# Side-chain swaps in an antibody Fv against a Salinivibrio nuclease-domain protein

A glutamate, on a loop just beyond a helix, lay at the centre of the modelled binding site on the target, a PD-(D/E)XK nuclease domain-containing protein from Salinivibrio. All structures and outcomes reported here were computed, and remain plausible but untested predictions.

Target sequence: MSRQELVQQVEQTLIGLGFTENKSASVMCYRKNVSYPGLIQGQNSHAHFLVYAPRGTLQINVKFQQTSGTAIEKLAYCADDAETTEFDRYVVVCGGEQLLRNNCAINYLRSRQHRAPKLLPTTIDMLGHYLAPYLDPRAA

Starting Fv: VH: QVQLKESGPGLVAPSQSLSITCTVSGFSLTGYHIHWVRQPPGKGLEWLGVIRGGDITNYNSALMSRLSINRDNSKSQVFLKLNSLQTDDTAIYYCARRQEGEGLPFGYWGQGTLVTVSA VL: DIQMTQSPASLSASVGETVTITCRASENDPVELAWYQHKQGKSPQLLVYNIDQLAEGVPSRFSGSGSGTQFSLKINSLQPEDFGSYYCQHSYIYTRTFGGGTKLEIK

Predicted complex (target, then binder):
């Protein structure tokens, strides 16, 4: 599995839940690869997906590391970025054998939730479960 | 009910600084970002900046060297400071918050406070 | 920064007429676009969000449209209360840019 395959699986999960790609912020739509001002002036962060659900808006980022790499080193940035988000949830979908080993990446991100309560670390298998509460149209 | 109210100095001399306080009620500052917008007399609306969670700020690039935004969550207050004032900084200053749910536009505004920069 | 070019800068019209105000974005970026009404002595009020969605309580004679870099606000059958200034606003994730505004005056 590659990072691009994991990103595609996230998109397939959104499509399977009824979302369509649209550059507008319409309900039941998502956008891909959105850049925004980051934590350091003059530097941008990005969201792999912005998701506009009936009960809230979520940012989804994918972190993937199959073997060695820098994804582990960037988990602290995700937690700090999640603290500053305007969206209702900041989802980090973790993948790859190295990143998922012994649940370490998930546990690290969970240890940061006290400062970033919108932060939601997950795997692709659980993503649909965590998105489902946002699909209930009874809010309004 | 969501409310925002600006409180400012009224009249300020050029080269000095202005400070405006936005006091909010009906929501927590930890859940919503506060934006600042101004309107000079006879001119249009100008976005000034935002304060985000963790006290991260983003500013209109034209003003960023003179502008700072801070907040005190325990007092439900957000502060705008603009340094090195010029007469063209005369404007009505607003604080604003996005609407609930999806969407980024400002559904809630303060009533505005006029600041006049005059010798 | 995205810049918004709004036209016309001023517009005279009679009650009952239909008018259209336009905005052009400097870039074809992901865009949330809104329209505000601003009457002298009052705070701005949201009319349209997300290009074509009416804010709560806004009469159906208002409509928004557009795609890419070109956006419009249309007001059918102008009423006396519709005179004032109108602004488009681009909303990126954390930053915002207003158009220059359109003053709509009674003829």
């Amino acid at each position: 599995m590659s990072r691009q395959e994991l990103v595609q699986q996230v998109e397939q999960t959104l499509i399977g839940l009824g979302f369509t790609e649209n550059k507008s912020a319409s309900v039941m739509c998502y956008r891909k690869n959105v850049s925004y001002p980051g934590l350091i002036q003059g530097q941008n962060s990005h969201a792999h997906f912005l998701v506009y659900a009936p009960r809230g808006t979520l940012q989804i980022n994918v972190k993937f590391q199959q073997t060695s790499g820098t994804a582990i080193e960037k988990l602290a940035y995700c937690a700090d970025d999640a603290e500053t988000t305007e969206f209702d949830r900041y989802v980090v979908v973790c993948g790859g054998e190295q990143l998922l080993r012994n649940n370490c990446a998930i546990n690290y991100l969970r240890s940061r939730q006290h400062r970033a309560p919108k932060l939601l670390p997950t795997t692709i298998d659980m993503l649909g479960h965590y998105l489902a509460p946002y699909l209930d149209p009874r809010a309004a | 009910q969501v409310q925002l109210k600006e409180s400012g100095p009224g009249l300020v001399a050029p080269s000095q600084s202005l400070s405006i306080t936005c006091t909010v009620s009906g929501f927590s500052l930890t859940g919503y970002h506060i934006h600042w917008v101004r309107q000079p007399p006879g001119k249009g609306l100008e976005w000034l900046g935002v304060i985000r969670g963790g006290d991260i700020t983003n500013y209109n690039s034209a003003l960023m060297s003179r502008l700072s935004i801070n907040r005190d969550n325990s007092k439900s207050q957000v502060f705008l400071k603009l340094n090195s004032l010029q007469t063209d900084d005369t404007a009505i200053y607003y604080c604003a918050r996005r609407q609930e749910g999806e969407g980024l536009p400002f559904g809630y505004w303060g009533q505005g406070t006029l600041v006049t920069v005059s010798a | 920064d995205i810049q918004m070019t709004q036209s016309p800068a001023s517009l005279s019209a009679s009650v009952g007429e239909t008018v259209t105000i336009t905005c052009r974005a400097s870039e074809n970026d992901p865009v949330e676009l809104a329209w505000y009404q601003h009457k002298q002595g009052k705070s701005p009020q949201l009319l349209v969000y997300n290009i074509d969605q009416l804010a709560e309580g806004v009469p159906s004679r208002f409509s928004g449209s557009g795609s890419g870099t070109q956006f419009s606000l249309k007001i059918n059958s102008l009423q006396p209360e519709d005179f004032g200034s109108y602004y488009c606003q681009h909303s990126y994730i954390y930053t915002r840019t207003f158009g220059g505004g359109t003053k709509l005056e009674i003829k």

Numbering ran sequentially along each chain, without an antibody scheme. Initially, target E86 formed a salt bridge with light R96 and was flanked by heavy H33, heavy L104 and light Y94. Nearby, heavy R52 engaged target T84 and heavy R98 paired with target D88. Each variant was built from and compared with the reference, the best design up to that point.

## Heavy R52T/E102D

In the heavy R52T/E102D variant, the predicted hold on the target was weaker. Heavy R52, in CDR-H2, had hydrogen-bonded to target T84 and the P37 backbone, whereas heavy E102, in CDR-H3, had only grazed target T57. The variant could not be placed reliably. Threonine probably lacked the reach of arginine, although the swaps were not separated.

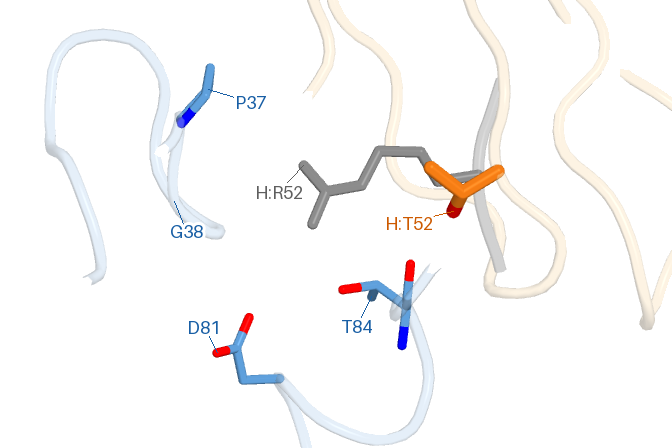
Heavy R52T laid onto the reference pose, with the old side chain gray, the new one orange and target P37, G38, D81 and T84 blue. Only one of the repeated predictions is pictured each time, with dashes for its possible hydrogen bonds; the text goes by what most predictions agree on, which may be fewer bonds.

## Light N50D/T95I

For light N50D/T95I, the prediction was, in a word, worse. Light N50, in CDR-L2, had rested against target A25, while light T95, in CDR-L3, had made no lasting contact. No dependable binding geometry emerged. A charge beside the alanine methyl group may have been costly, but either swap could have been responsible.

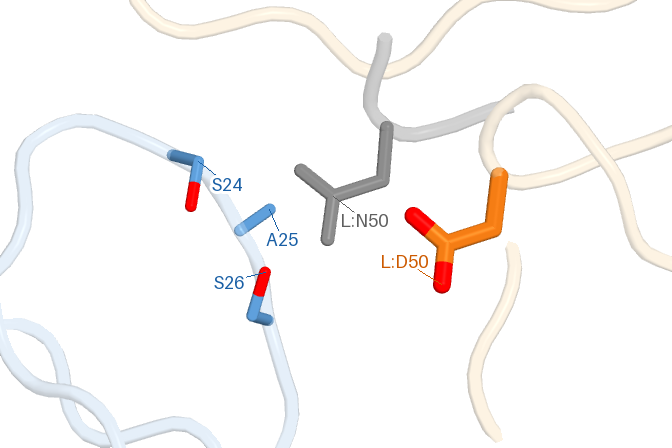
Light N50D beside target S24, A25 and S26.

## Light Y94R

Light Y94R, placed in the reference, appeared unfavorable to predicted binding. This CDR-L3 tyrosine had lain against target Y36, T85 and E86, spanning a strand and the central loop. The position of the arginine was uncertain, but a flexible, charged chain was presumably a poor substitute for a flat ring, even near a glutamate.

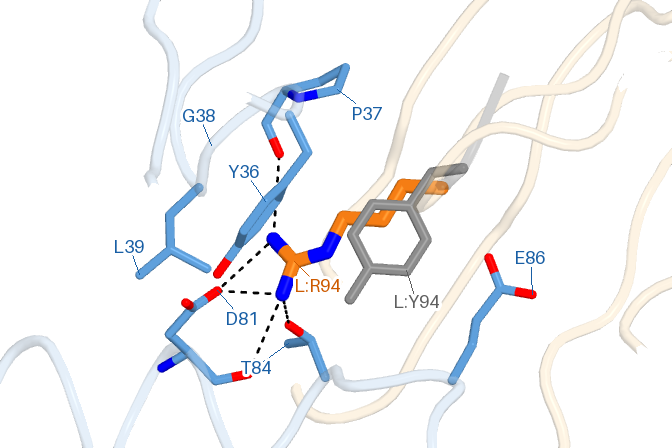
Light Y94R with nearby target residues, including Y36, T84 and E86.

## Heavy R98E/light R96H

Heavy R98E/light R96H rendered the modelled binder less adherent to the target. The arginines, in CDR-H3 and CDR-L3, had formed salt bridges with target D88 and E86, respectively. The new contacts were unresolved. Glutamate would be expected to repel this acidic loop, and the shorter, mostly neutral histidine to pair with it poorly.

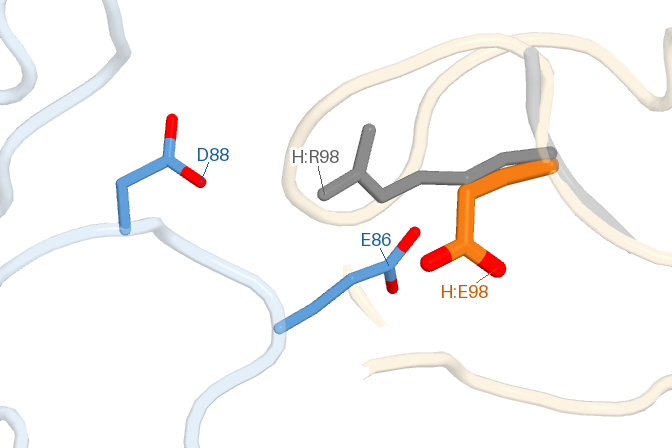
Heavy R98E laid onto the reference pose, with target E86 and D88.

## Heavy L104V/light N50D

After heavy L104V/light N50D, the predicted affinity was lower. Heavy L104, in CDR-H3, had pressed against target E86, and light N50 against target A25. The variant had no trustworthy placement. Both variants carrying light N50D had now fared worse, which cast suspicion on the aspartate without isolating its effect.

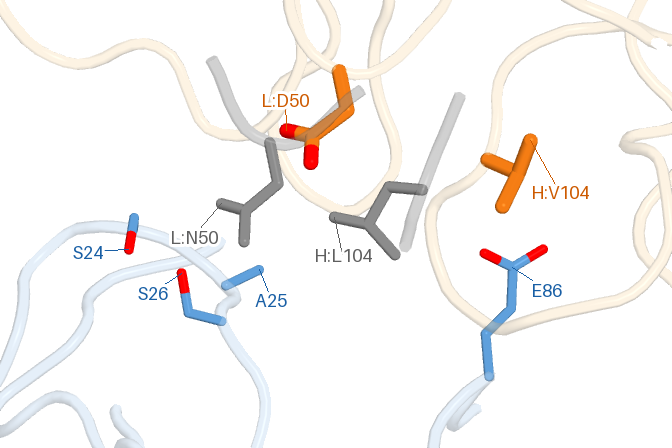
Light N50D and heavy L104V with target S24, A25, S26 and E86.

## Light V31I/Y92A

In the light V31I/Y92A variant, the computed hold on the target was stronger, and both swaps were carried forward. In CDR-L1, light V31 had brushed only target R31, whereas the longer isoleucine also brushed target A25, V34 and Y52. In CDR-L3, light Y92 had leaned on target Y36 and hydrogen-bonded to the S35 backbone; alanine merely grazed target E86. Greater reach toward a nonpolar patch may have helped, but these faint contacts did not clearly explain the gain.

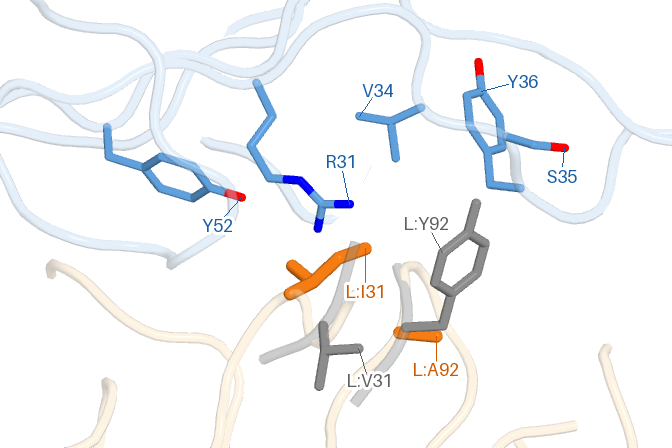
Light V31I and Y92A with target R31, V34, S35, Y36 and Y52.

## Heavy R52I

The predicted outcome of heavy R52I was, in short, much worse. The arginine had both hydrogen-bonded to and lain against target T84, and with isoleucine the binding geometry became uncertain. This isolated swap suggested that the site needed a long polar side chain, for which branched hydrocarbon bulk was no replacement.

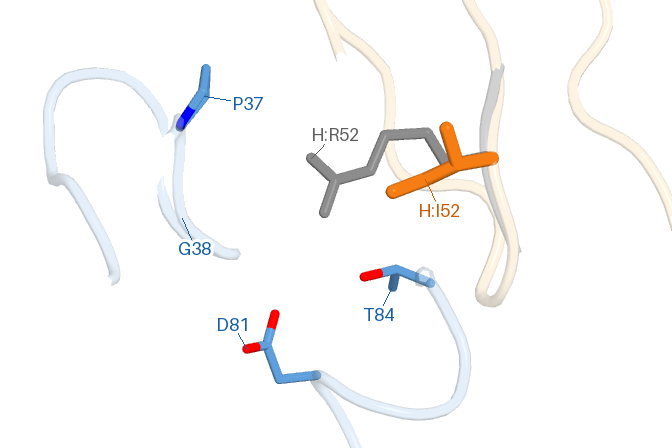
Heavy R52I laid onto the reference pose, with target P37, G38, D81 and T84.

## Light A92H

Light A92H seemed largely inconsequential for predicted binding, and alanine was retained. Where alanine had skimmed target E86, histidine recovered the contacts of the original tyrosine, touching target Y36 and hydrogen-bonding to the S35 backbone. These interactions apparently brought little net benefit, perhaps because they replaced equally good ones with water.

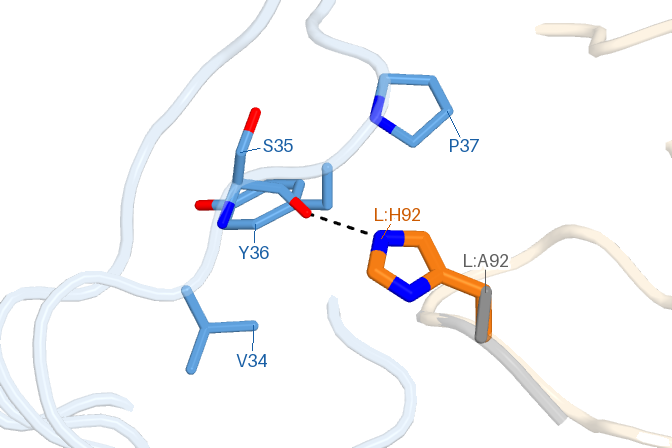
Light A92H beside target V34, S35, Y36 and P37.

## Heavy L104V

Heavy L104V alone left the binder with a weaker predicted grip. Leucine had reached both target E86 and F87, but valine, one carbon shorter, kept only E86. Loss of nonpolar contact with the phenyl ring was a plausible cause, and the shortening may also have hurt the earlier pairing with light N50D.

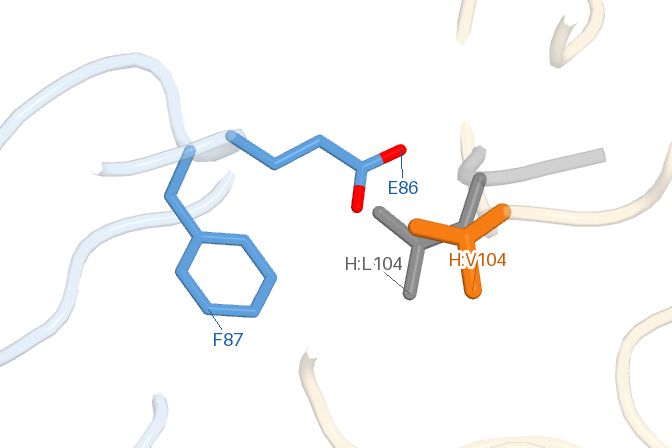
Heavy L104V with target E86 and F87.

## Heavy I56T

After heavy I56T, the computed affinity fell. This CDR-H2 isoleucine had nestled against target L39 and T84, whereas threonine could not be located with confidence. Threonine preserved the branching but was smaller and more polar, and so was probably a poorer neighbor for the target leucine.

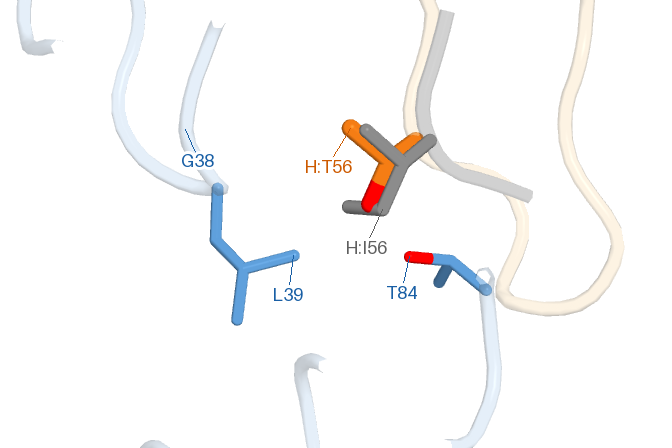
Heavy I56T with target G38, L39 and T84.

## Heavy H33R/light R96H

In the heavy H33R/light R96H variant, the predicted hold was far weaker. Heavy H33, in CDR-H1, had hydrogen-bonded to the target T84 backbone and bordered target E86, the salt-bridge partner of light R96. No reliable complex was obtained. Moving the arginine between chains conserved overall charge, suggesting that its placement mattered, though neither swap could be blamed alone.

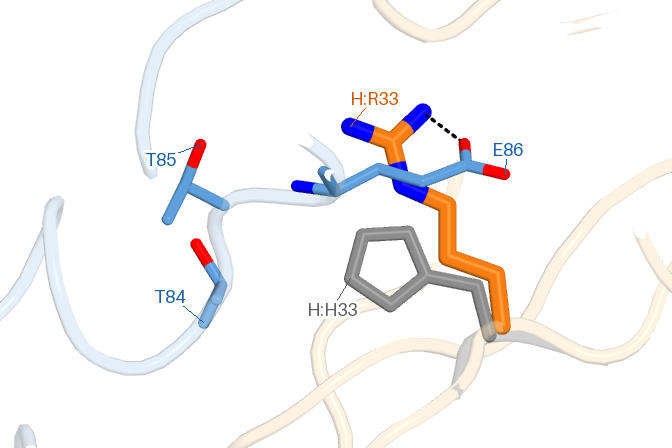
Heavy H33R with target T84, T85 and E86.

## Heavy G53V

For heavy G53V, the prediction was, put briefly, far better, and the variant became the reference. The CDR-H2 glycine had scarcely met target E83 and T84 at the helix end. With valine, the backbone at this position hydrogen-bonded to target T84. Heavy R52 also gained a bond to the target T84 backbone, while heavy L104 lost target F87. Valine restricts backbone motion and may have steadied the loop against the helix.

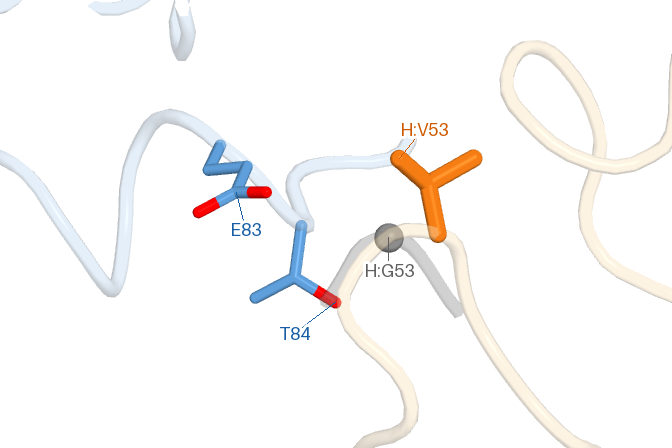
Heavy G53V beside target E83 and T84.

## Heavy R52Q/light N28E

Introduced into the new reference, heavy R52Q/light N28E appeared strongly unfavorable to modelled binding. Heavy R52 had hydrogen-bonded to both the side chain and backbone of target T84; light N28, in CDR-L1, had hardly reached target K23. The variant's own contacts were undetermined. Loss of the arginine was the likelier cause, consistent with the other swaps there, but light N28E was not excluded.

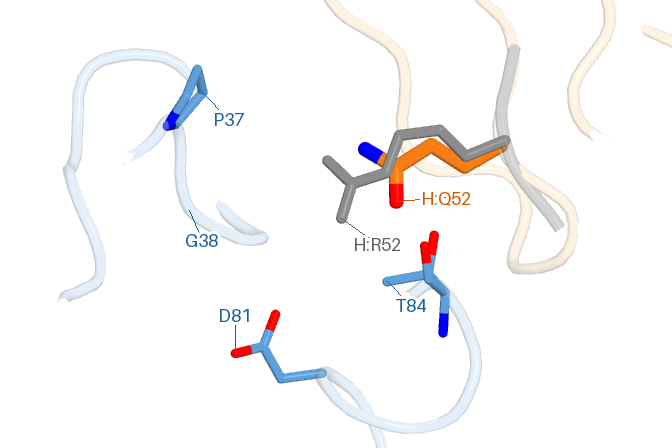
Heavy R52Q laid onto the reference pose, with target P37, G38, D81 and T84.

## Light Y94Q

Light Y94Q made the binder much less adherent in the prediction. The tyrosine had covered target Y36, T85 and E86, with its backbone hydrogen-bonded to E86. Glutamine yielded no credible arrangement. Since arginine had also fared poorly, hydrogen-bonding capacity alone seemed unable to replace the aromatic surface.

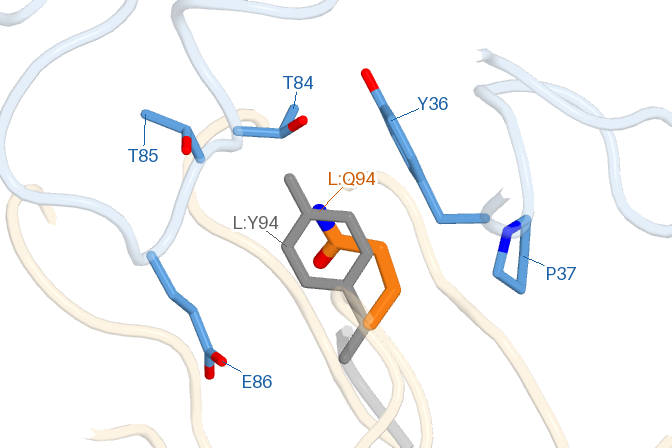
Light Y94Q with target Y36, P37, T84, T85 and E86.

## Heavy H33N

After heavy H33N, the predicted affinity was higher, and the swap was kept. Asparagine preserved the hydrogen bond to the target T84 backbone but gave up histidine's contact with target E86. That glutamate instead gained a hydrogen bond from heavy H35 and close contact with heavy R98. Heavy R52 shifted its backbone partner from target T84 to P37, and heavy I56 lost target T84. The smaller side chain may have let its neighbors close around the glutamate.

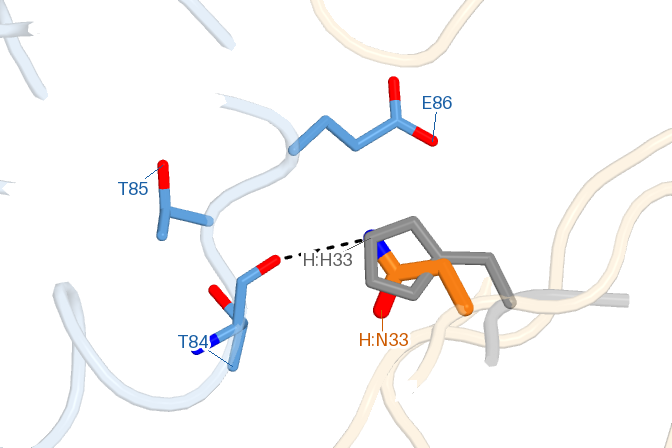
Heavy H33N with target T84, T85 and E86.

## Light I31Y

In the light I31Y variant, the modelled hold was much weaker. By this stage, isoleucine sat against target V34 and L50, with its backbone hydrogen-bonded to target Y52. Tyrosine lay against target R31 and V34 instead. Hydrogen bonds from light P30 to target R31 and light Y49 to target R138 disappeared, as did contact between light I51 and target A25. The ring was probably too bulky for this patch of strands and displaced its neighbors.

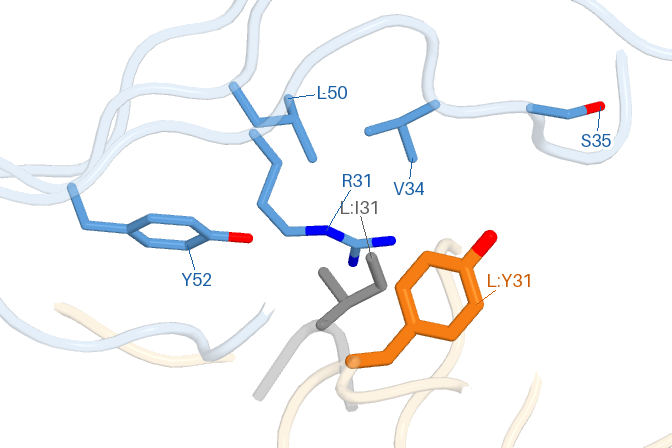
Light I31Y with target R31, V34, S35, L50 and Y52.

## Light P30G

The computed verdict on light P30G was, in brief, far worse. The backbone of this CDR-L1 proline had hydrogen-bonded to target R31, whereas that of glycine bonded to the target A25 backbone. Light D29 lost its salt bridge to target R31, and heavy G101 and light Y49 lost hydrogen bonds to target R138. Proline's rigidity had plausibly positioned the loop and, indirectly, more distant contacts.

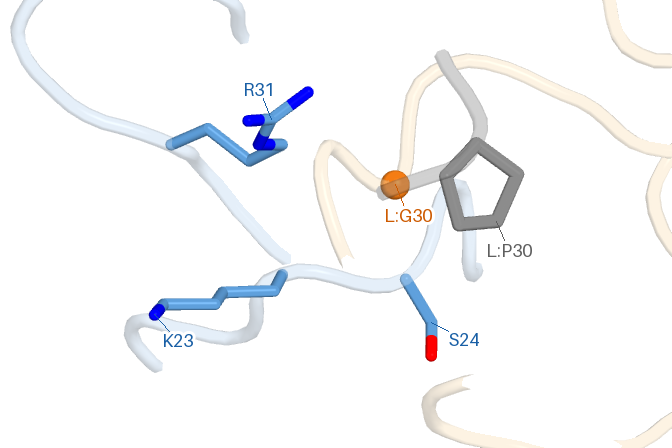
Light P30G with target K23, S24 and R31.

## Final design and target preferences

The best design combined heavy H33N/G53V with light V31I/Y92A. It was predicted to bind far better than the starting Fv, and its interface was modelled with confidence.

Final Fv: VH: QVQLKESGPGLVAPSQSLSITCTVSGFSLTGYNIHWVRQPPGKGLEWLGVIRVGDITNYNSALMSRLSINRDNSKSQVFLKLNSLQTDDTAIYYCARRQEGEGLPFGYWGQGTLVTVSA VL: DIQMTQSPASLSASVGETVTITCRASENDPIELAWYQHKQGKSPQLLVYNIDQLAEGVPSRFSGSGSGTQFSLKINSLQPEDFGSYYCQHSAIYTRTFGGGTKLEIK

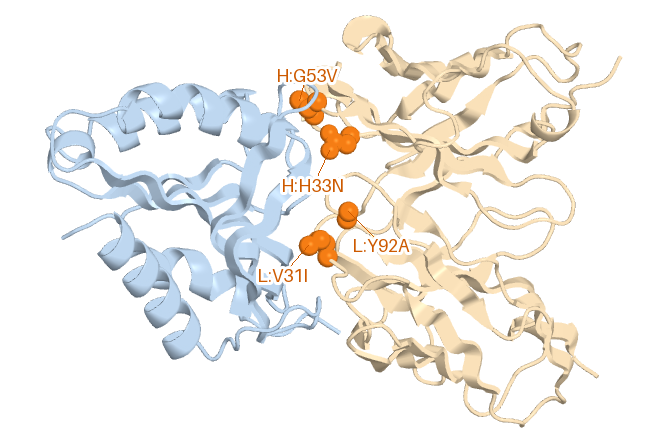
The whole final complex, with the target pale blue, the binder pale orange and the side chains that differ from the start as orange spheres.

The predictions favored positive charge facing the acidic loop, with light R96 at target E86 and heavy R98 at target D88, although these arginines were only changed in paired swaps. Around target T84, they favored a long hydrogen-bond donor at heavy 52, a compact amide at heavy 33 and valine over glycine at heavy 53. Acidic residues suited the basic periphery, where light D29 paired with target R31 and heavy E102 with target R138.

Nonpolar contacts depended on size and shape. The preferred residues were tyrosine at light 94 against target Y36, leucine at heavy 104 against target E86 and F87, isoleucine at heavy 56 against target L39, and isoleucine at light 31 against target V34 and L50. Light 92 accepted alanine or histidine. The predictions disfavored replacing heavy R52, removing the ring at light 94, shortening heavy L104 or I56, placing a bulky ring at light 31 and loosening light P30 to glycine.